# Designing a minibinder against a Corallococcus DUF2019 protein

The target is a DUF2019 domain-containing protein from Corallococcus.

Target sequence: MKADAWKKLSIEELMEKFQEASAKHGRLLDALKTRAANKEYDRVIAIEAELRGRGEKAQGGILSLLGDPEPGTRFWAATSALGFSSAEAERVLAELAKPPLSQVGLSAAVLLDAWRDGSYTPKWGQPVSPGNLDPG

Starting binder sequence: NNDDDIEEKIKEARKAIERLEAFKREFQQAGKNGEIHPFFPHDPHSDKDGEKMLKRYLKRIEEYMDEVEKAKEEVKKKRQ

Computed backbone of the complex, before any changes:
């Protein structure tokens, strides 16, 4: 789906698409189907960017996904929630990283390491300066 | 009983090590093929960030394998 098509969806519809793409991404990673997983990665990133553009009113939906049954969805919800609910997001990532380890769990452990040493900065909460805007 | 519980924990540790070894082989193969790609929420267009994250993955896999081996050995001591 093109980026402009995401703008036509409600927050609720975007949350459904985010859950679907993130869950599928996690399952494909655990199946070691890396090329297919990368396609779903691109979808998750695009949907997350649109949700982030909707502002704080989308945060509640992301927080509700921290309890989702799918490990991939919990992981991706936590990557965003590190920017506005870091304590809960860290708990979710730590739980995913517990044995028995999956690819999603290993990704969660590595993300936690990067968050804790400052090398990962969530896009939620990043300042948007006027000079960074596209002139078009 | 206690012996069956211990043996089941040893089996679980062995399966975890086998899974970690499979993850390691997948990441090493991706590196050899020049197919470093994001398994993480990072810029997919940065090859250096991809290499850095791949190294973090491999280091973390080795740490997990060490932890599982230590736990397995502790469980084996309880059989005595």

Every structure and effect reported here comes from computational prediction, not measurement.

## Round 1: P38A and F40L

With the loop mutations P38A and F40L, predicted affinity increases. Pro38 rested against the target's Tyr41, whereas Ala38 makes backbone hydrogen bonds to target His25 and Asn38, perhaps helped by a backbone NH that proline lacks. Leu40 gives up a backbone bond to Tyr41 but touches target Ser107 as well as Val110. Either change may be responsible, and both enter the current lead.

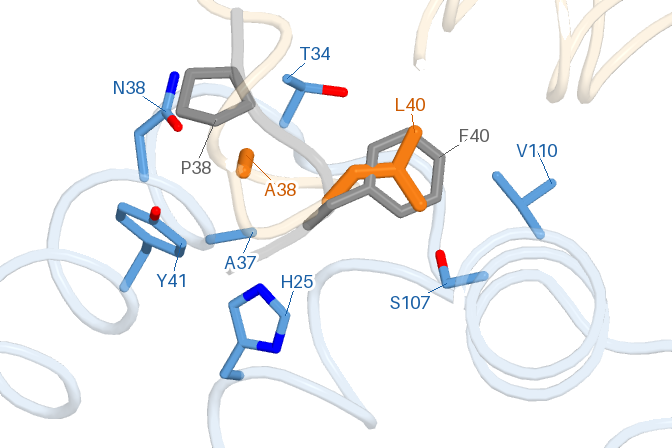
P38A and F40L near target His25, Asn38, Tyr41 and Val110, with old side chains gray, new ones orange and target residues blue. Each close-up shows one of several predicted models, with close polar atoms joined by dashes; the discussion ignores those that don't recur across predictions.

## Round 2: E26D and R60Y

The E26D and R60Y variant scores below the current lead. In the first helix, the shorter Asp26 still hydrogen-bonds to target Thr34 but no longer packs against it. In the second, Tyr60 lies against target Asp113 without arginine's salt bridge. Binder Arg56 picks up that pairing, so lost charge is an uncertain explanation.

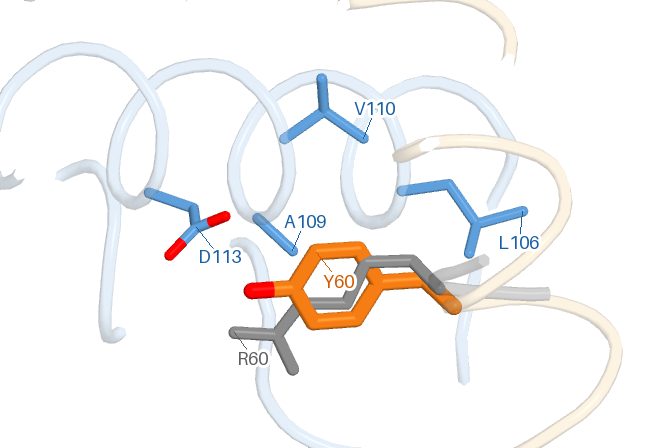
R60Y beside target Ala109, Val110 and Asp113.

## Round 3: A30D and F39Y

Combining A30D with F39Y gives a design predicted to bind worse. Asp30, in the first helix, turns a marginal contact with target Thr34 into a hydrogen bond. Tyr39 keeps phenylalanine's contact with target Leu29 but leaves Thr34 and Gln103, so the new bond may not repay the lost packing.

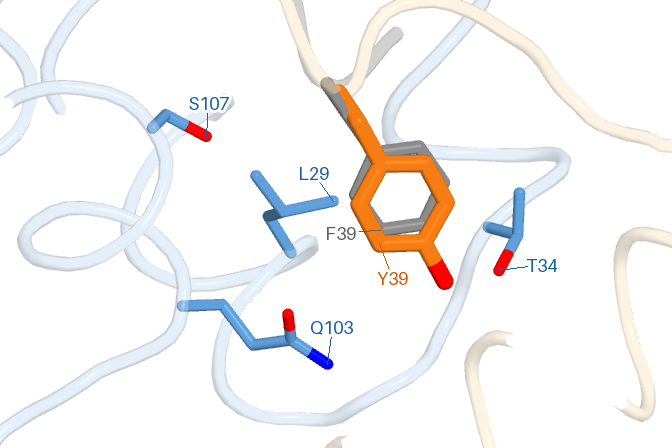
F39Y among target Leu29, Thr34 and Gln103.

## Round 4: E26W and R56H

Predicted affinity decreases sharply with E26W and R56H. Trp26 still covers target Leu32 and Thr34 but loses the hydrogen bond. In the second helix, Arg56 lay along target Val110 and Ala114 and bonded to Asp117 and Ser119. The shorter histidine only grazes the last two. Both losses could contribute.

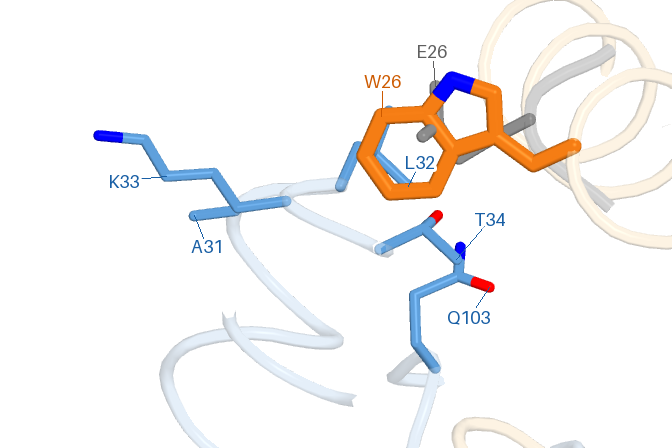
E26W beside target Leu32 and Thr34.

## Round 5: R56M

R56M alone leaves predicted affinity essentially unchanged, and the current lead keeps arginine. Methionine lies against target Asp113 and Ala114, while binder Lys52 takes over the bonds to Asp117 and Ser119. A long, flexible side chain may suffice here when a neighbor supplies the charge.

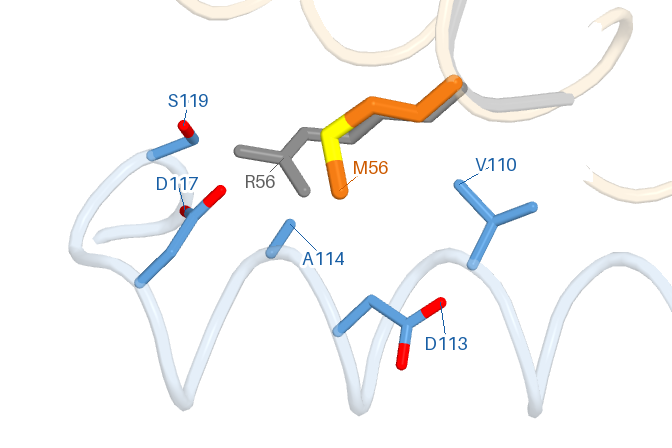
R56M near target Asp113, Ala114, Asp117 and Ser119.

## Round 6: H37Y and A38N

H37Y with A38N is less likely to bind, by the model. Tyr37 trades histidine's packing and its hydrogen bond to target Asn38 for a backbone bond to target Tyr41. The new asparagine still bonds to target His25 and Asn38 but loses contact with target Ala37. Binder residues 39 and 40 also shed contacts, suggesting that the loop sits less snugly.

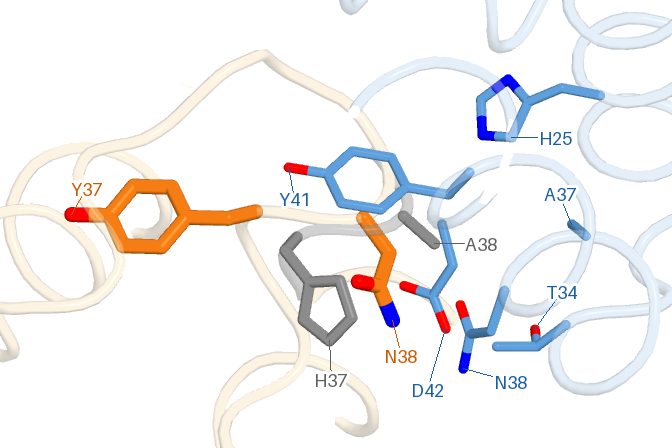
H37Y and A38N near target His25, Ala37, Asn38 and Tyr41.

## Round 7: Y57R

Y57R, in the second helix, is predicted to bind far better and becomes the current lead. Tyrosine lay against target Leu106 and Val110 and hydrogen-bonded to Gln103. Arginine preserves those contacts and adds bonds to Ser107 and the Gln103 backbone. It probably suits this mixed surface because its hydrocarbon stem covers nonpolar residues while its tip donates several hydrogen bonds.

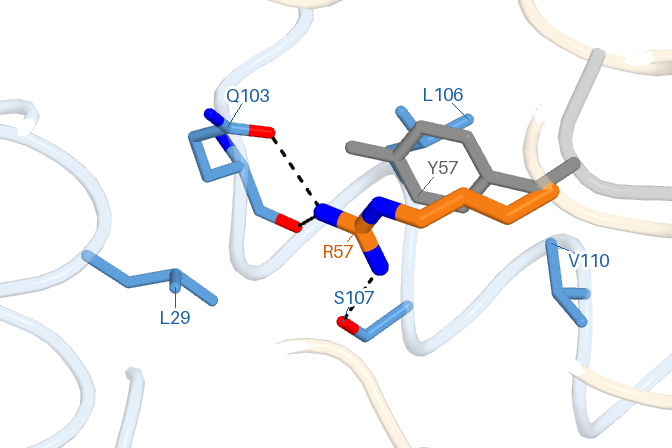
Y57R beside target Gln103, Leu106, Ser107 and Val110.

## Round 8: F23N and R60F

Together, F23N and R60F score far below the current lead. In the first helix, Asn23 hydrogen-bonds to target Gln103 and touches Leu32, but abandons Leu101 and Ser102. Phe60 loses target Leu106 and the Asp113 salt bridge, which again passes to binder Arg56. Reduced packing at either position could explain the drop.

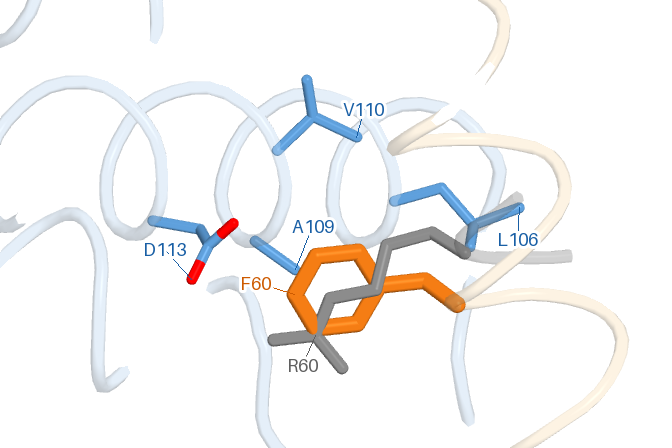
R60F near target Leu106, Val110 and Asp113.

## Round 9: E26K and E35V

E26K and E35V bring a large decrease in predicted affinity. Lys26 loses glutamate's hydrogen bond to target Thr34 and hardly reaches Leu32. In the loop, Val35 gives up a salt bridge to target Arg35 and a backbone bond to Asn38. Removing two acids and adding a base probably suits this arginine-bearing region poorly.

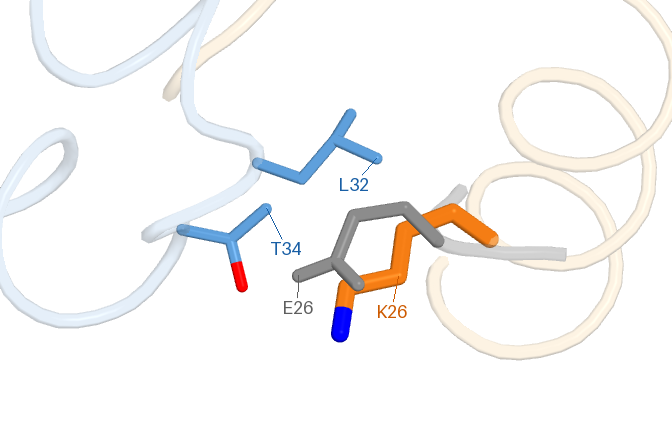
E26K near target Leu32 and Thr34.

## Round 10: R57W and I61N

The design carrying R57W and I61N is predicted to bind much worse. Trp57 still covers target Leu106 and Val110, but arginine's hydrogen bonds to Gln103 and Ser107 disappear. One helical turn away, polar Asn61 scarcely meets Leu106, which isoleucine contacted. Round 7 makes position 57 a likely cause, though both may matter.

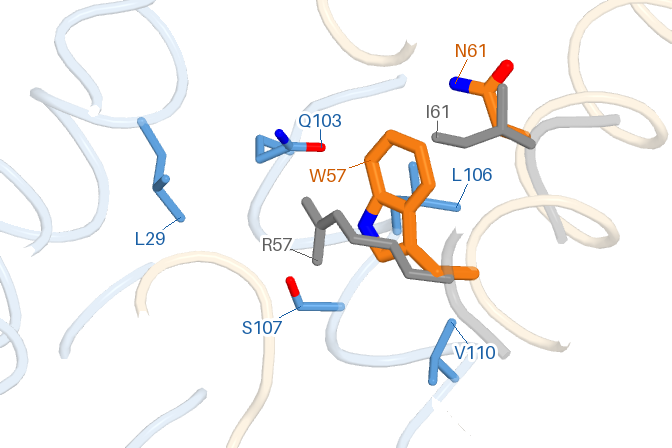
R57W and I61N around target Gln103, Leu106 and Ser107.

## Round 11: F23M

F23M scores about level with the current lead and is not retained. Phenylalanine touched target Leu101, Ser102 and Gln103, while methionine touches only Gln103. The aromatic ring therefore seems dispensable in this background.

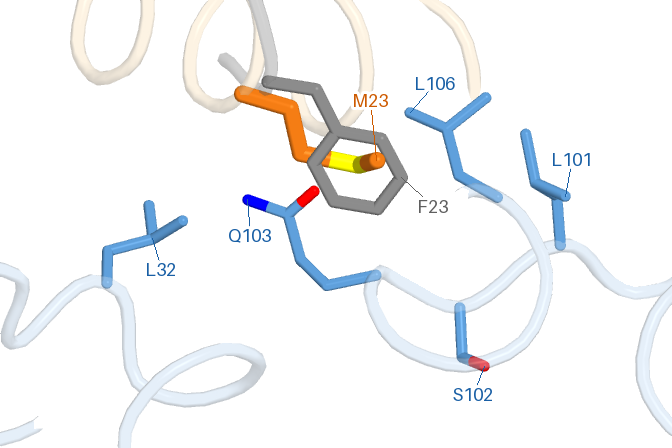
F23M near target Leu101, Ser102 and Gln103.

## Round 12: H37K and I61A

Predicted affinity increases with H37K and I61A, and both join the current lead. His37 touched only target Tyr41. Lysine also reaches Asn38 and forms a salt bridge with target Asp42. Ala61 keeps contact with target Leu106, and binder Phe23 now meets that leucine too, possibly using the vacated space. The two contributions cannot be separated.

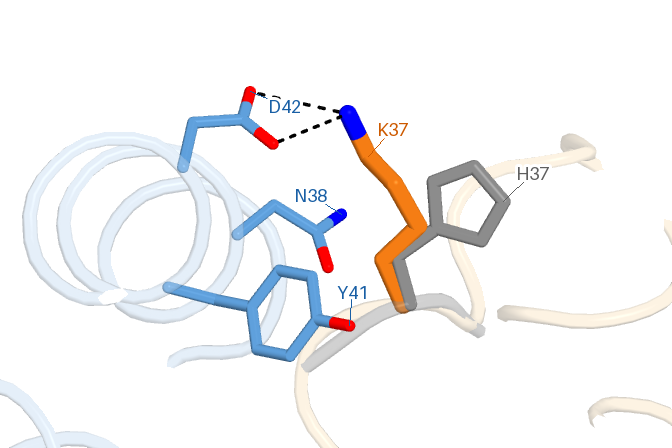
H37K beside target Asn38, Tyr41 and Asp42.

## Round 13: F23M and H42Y

Pairing F23M with H42Y makes binding less likely, by the model. Met23 gains a backbone bond to target Gln103 but leaves Leu32 and Leu106. Tyr42 repeats histidine's contacts with target Tyr41 and Tyr120, while binder Asp43 and Pro44 lose contacts with target Lys123. F23M was neutral earlier, but its surroundings have changed, so either mutation could be the cause.

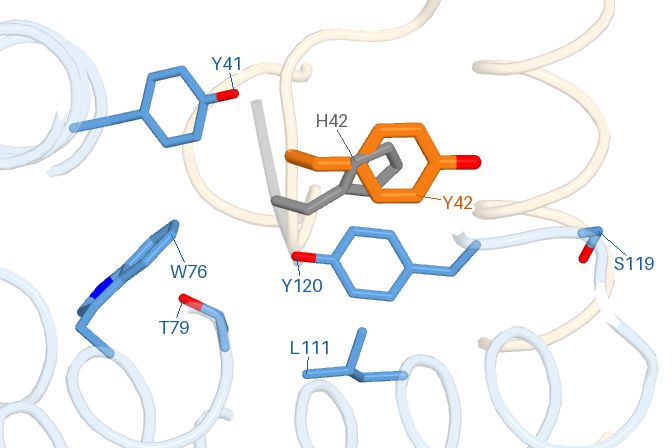
H42Y near target Tyr41 and Tyr120.

## Round 14: H42Y and D43P

The loop mutations H42Y and D43P score below the current lead. Tyr42 adds packing against target Leu111 and Ala114 but loses the backbone bond to Tyr41. Pro43 touches target Tyr41 and Ile45 yet cannot replace aspartate's salt bridge to Lys123. The extra nonpolar contact apparently fails to offset these polar losses.

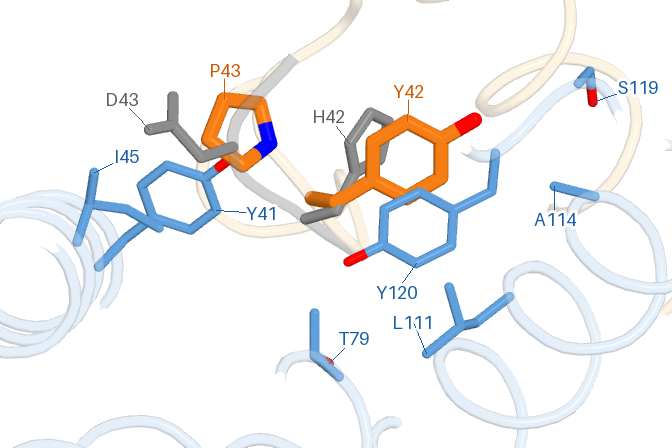
H42Y and D43P among target Tyr41, Ile45, Leu111 and Tyr120.

## Round 15: P41Y and R56N

With P41Y and R56N, predicted affinity decreases steeply. The binder's loop proline touched only target Ser107, whereas tyrosine reaches Phe75, Val110, Leu111 and Tyr120. However, the short Asn56 loses target Ala114 and Asp117, and the following loop residues lose bonds to target Thr121 and Lys123. These losses may outweigh the ring's added contacts.

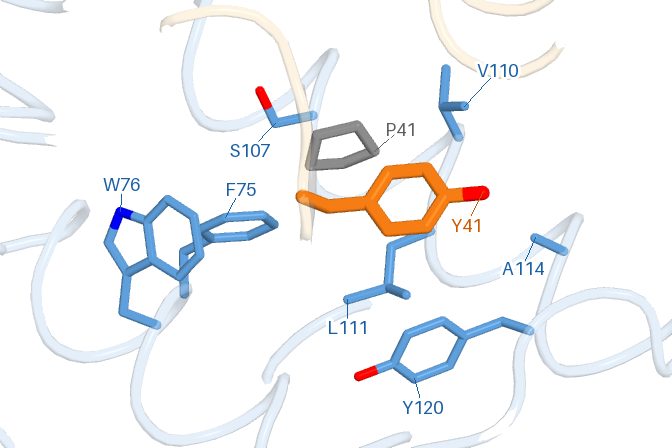
P41Y among target Phe75, Val110, Leu111 and Tyr120.

## Round 16: L40V and R56F

L40V with R56F is far less likely to bind, by the model. Leu40 rested on target Tyr41, and Arg56 touched target Val110 and Ala114 and paired with Asp117. The variant cannot be placed on the target reliably, so its contacts offer no explanation.

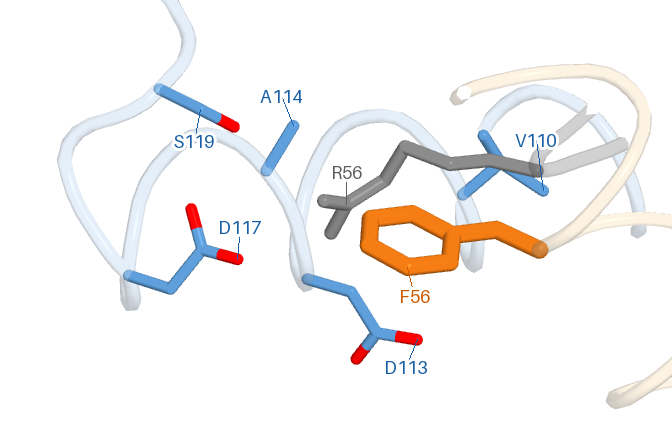
R56F near target Val110, Ala114 and Asp117.

## What this target wants from a binder

The best design comes from round 12 and carries H37K, P38A, F40L, Y57R and I61A. It is predicted to bind far better than the starting sequence, with a confidently modelled interface.

Final sequence: NNDDDIEEKIKEARKAIERLEAFKREFQQAGKNGEIKAFLPHDPHSDKDGEKMLKRRLKRAEEYMDEVEKAKEEVKKKRQ

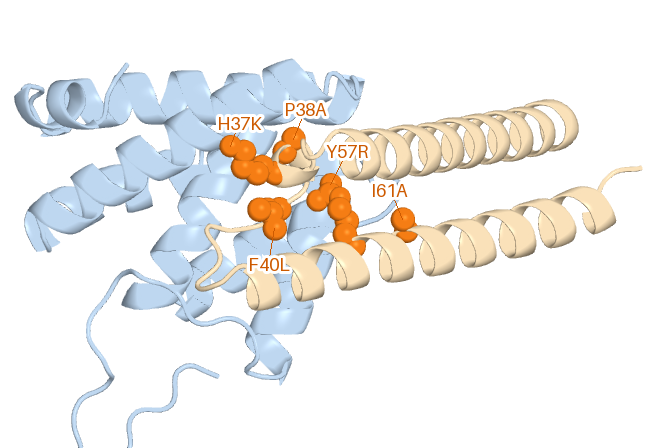
The final complex, with the target pale blue, the binder pale orange and side chains that differ from the start as orange spheres.

The predictions most clearly favor arginine at binder position 57, covering target Leu106 and Val110 while hydrogen-bonding to Gln103 and Ser107. Position 56 appears to need a long, flexible side chain, arginine or methionine, with a positive charge available for target Asp117. Binder Phe23, Arg60 and Ala61 provide further hydrocarbon contact around target Leu106.

In the binder's loop, the favored design places Lys37 against target Asp42 and Asp43 against target Lys123. Ala38 offers its backbone to target His25 and Asn38, Phe39 covers target Leu29 and Leu32, and Leu40 and His42 meet target Tyr41.

The predictions discourage aromatic replacements for the arginines at 56, 57 and 60, tyrosine in the loop, and replacing Glu26, Glu35 or Asp43. These warnings come from paired mutations, so each is tentative. Across them, added bulk generally fails to compensate for lost hydrogen bonds and salt bridges.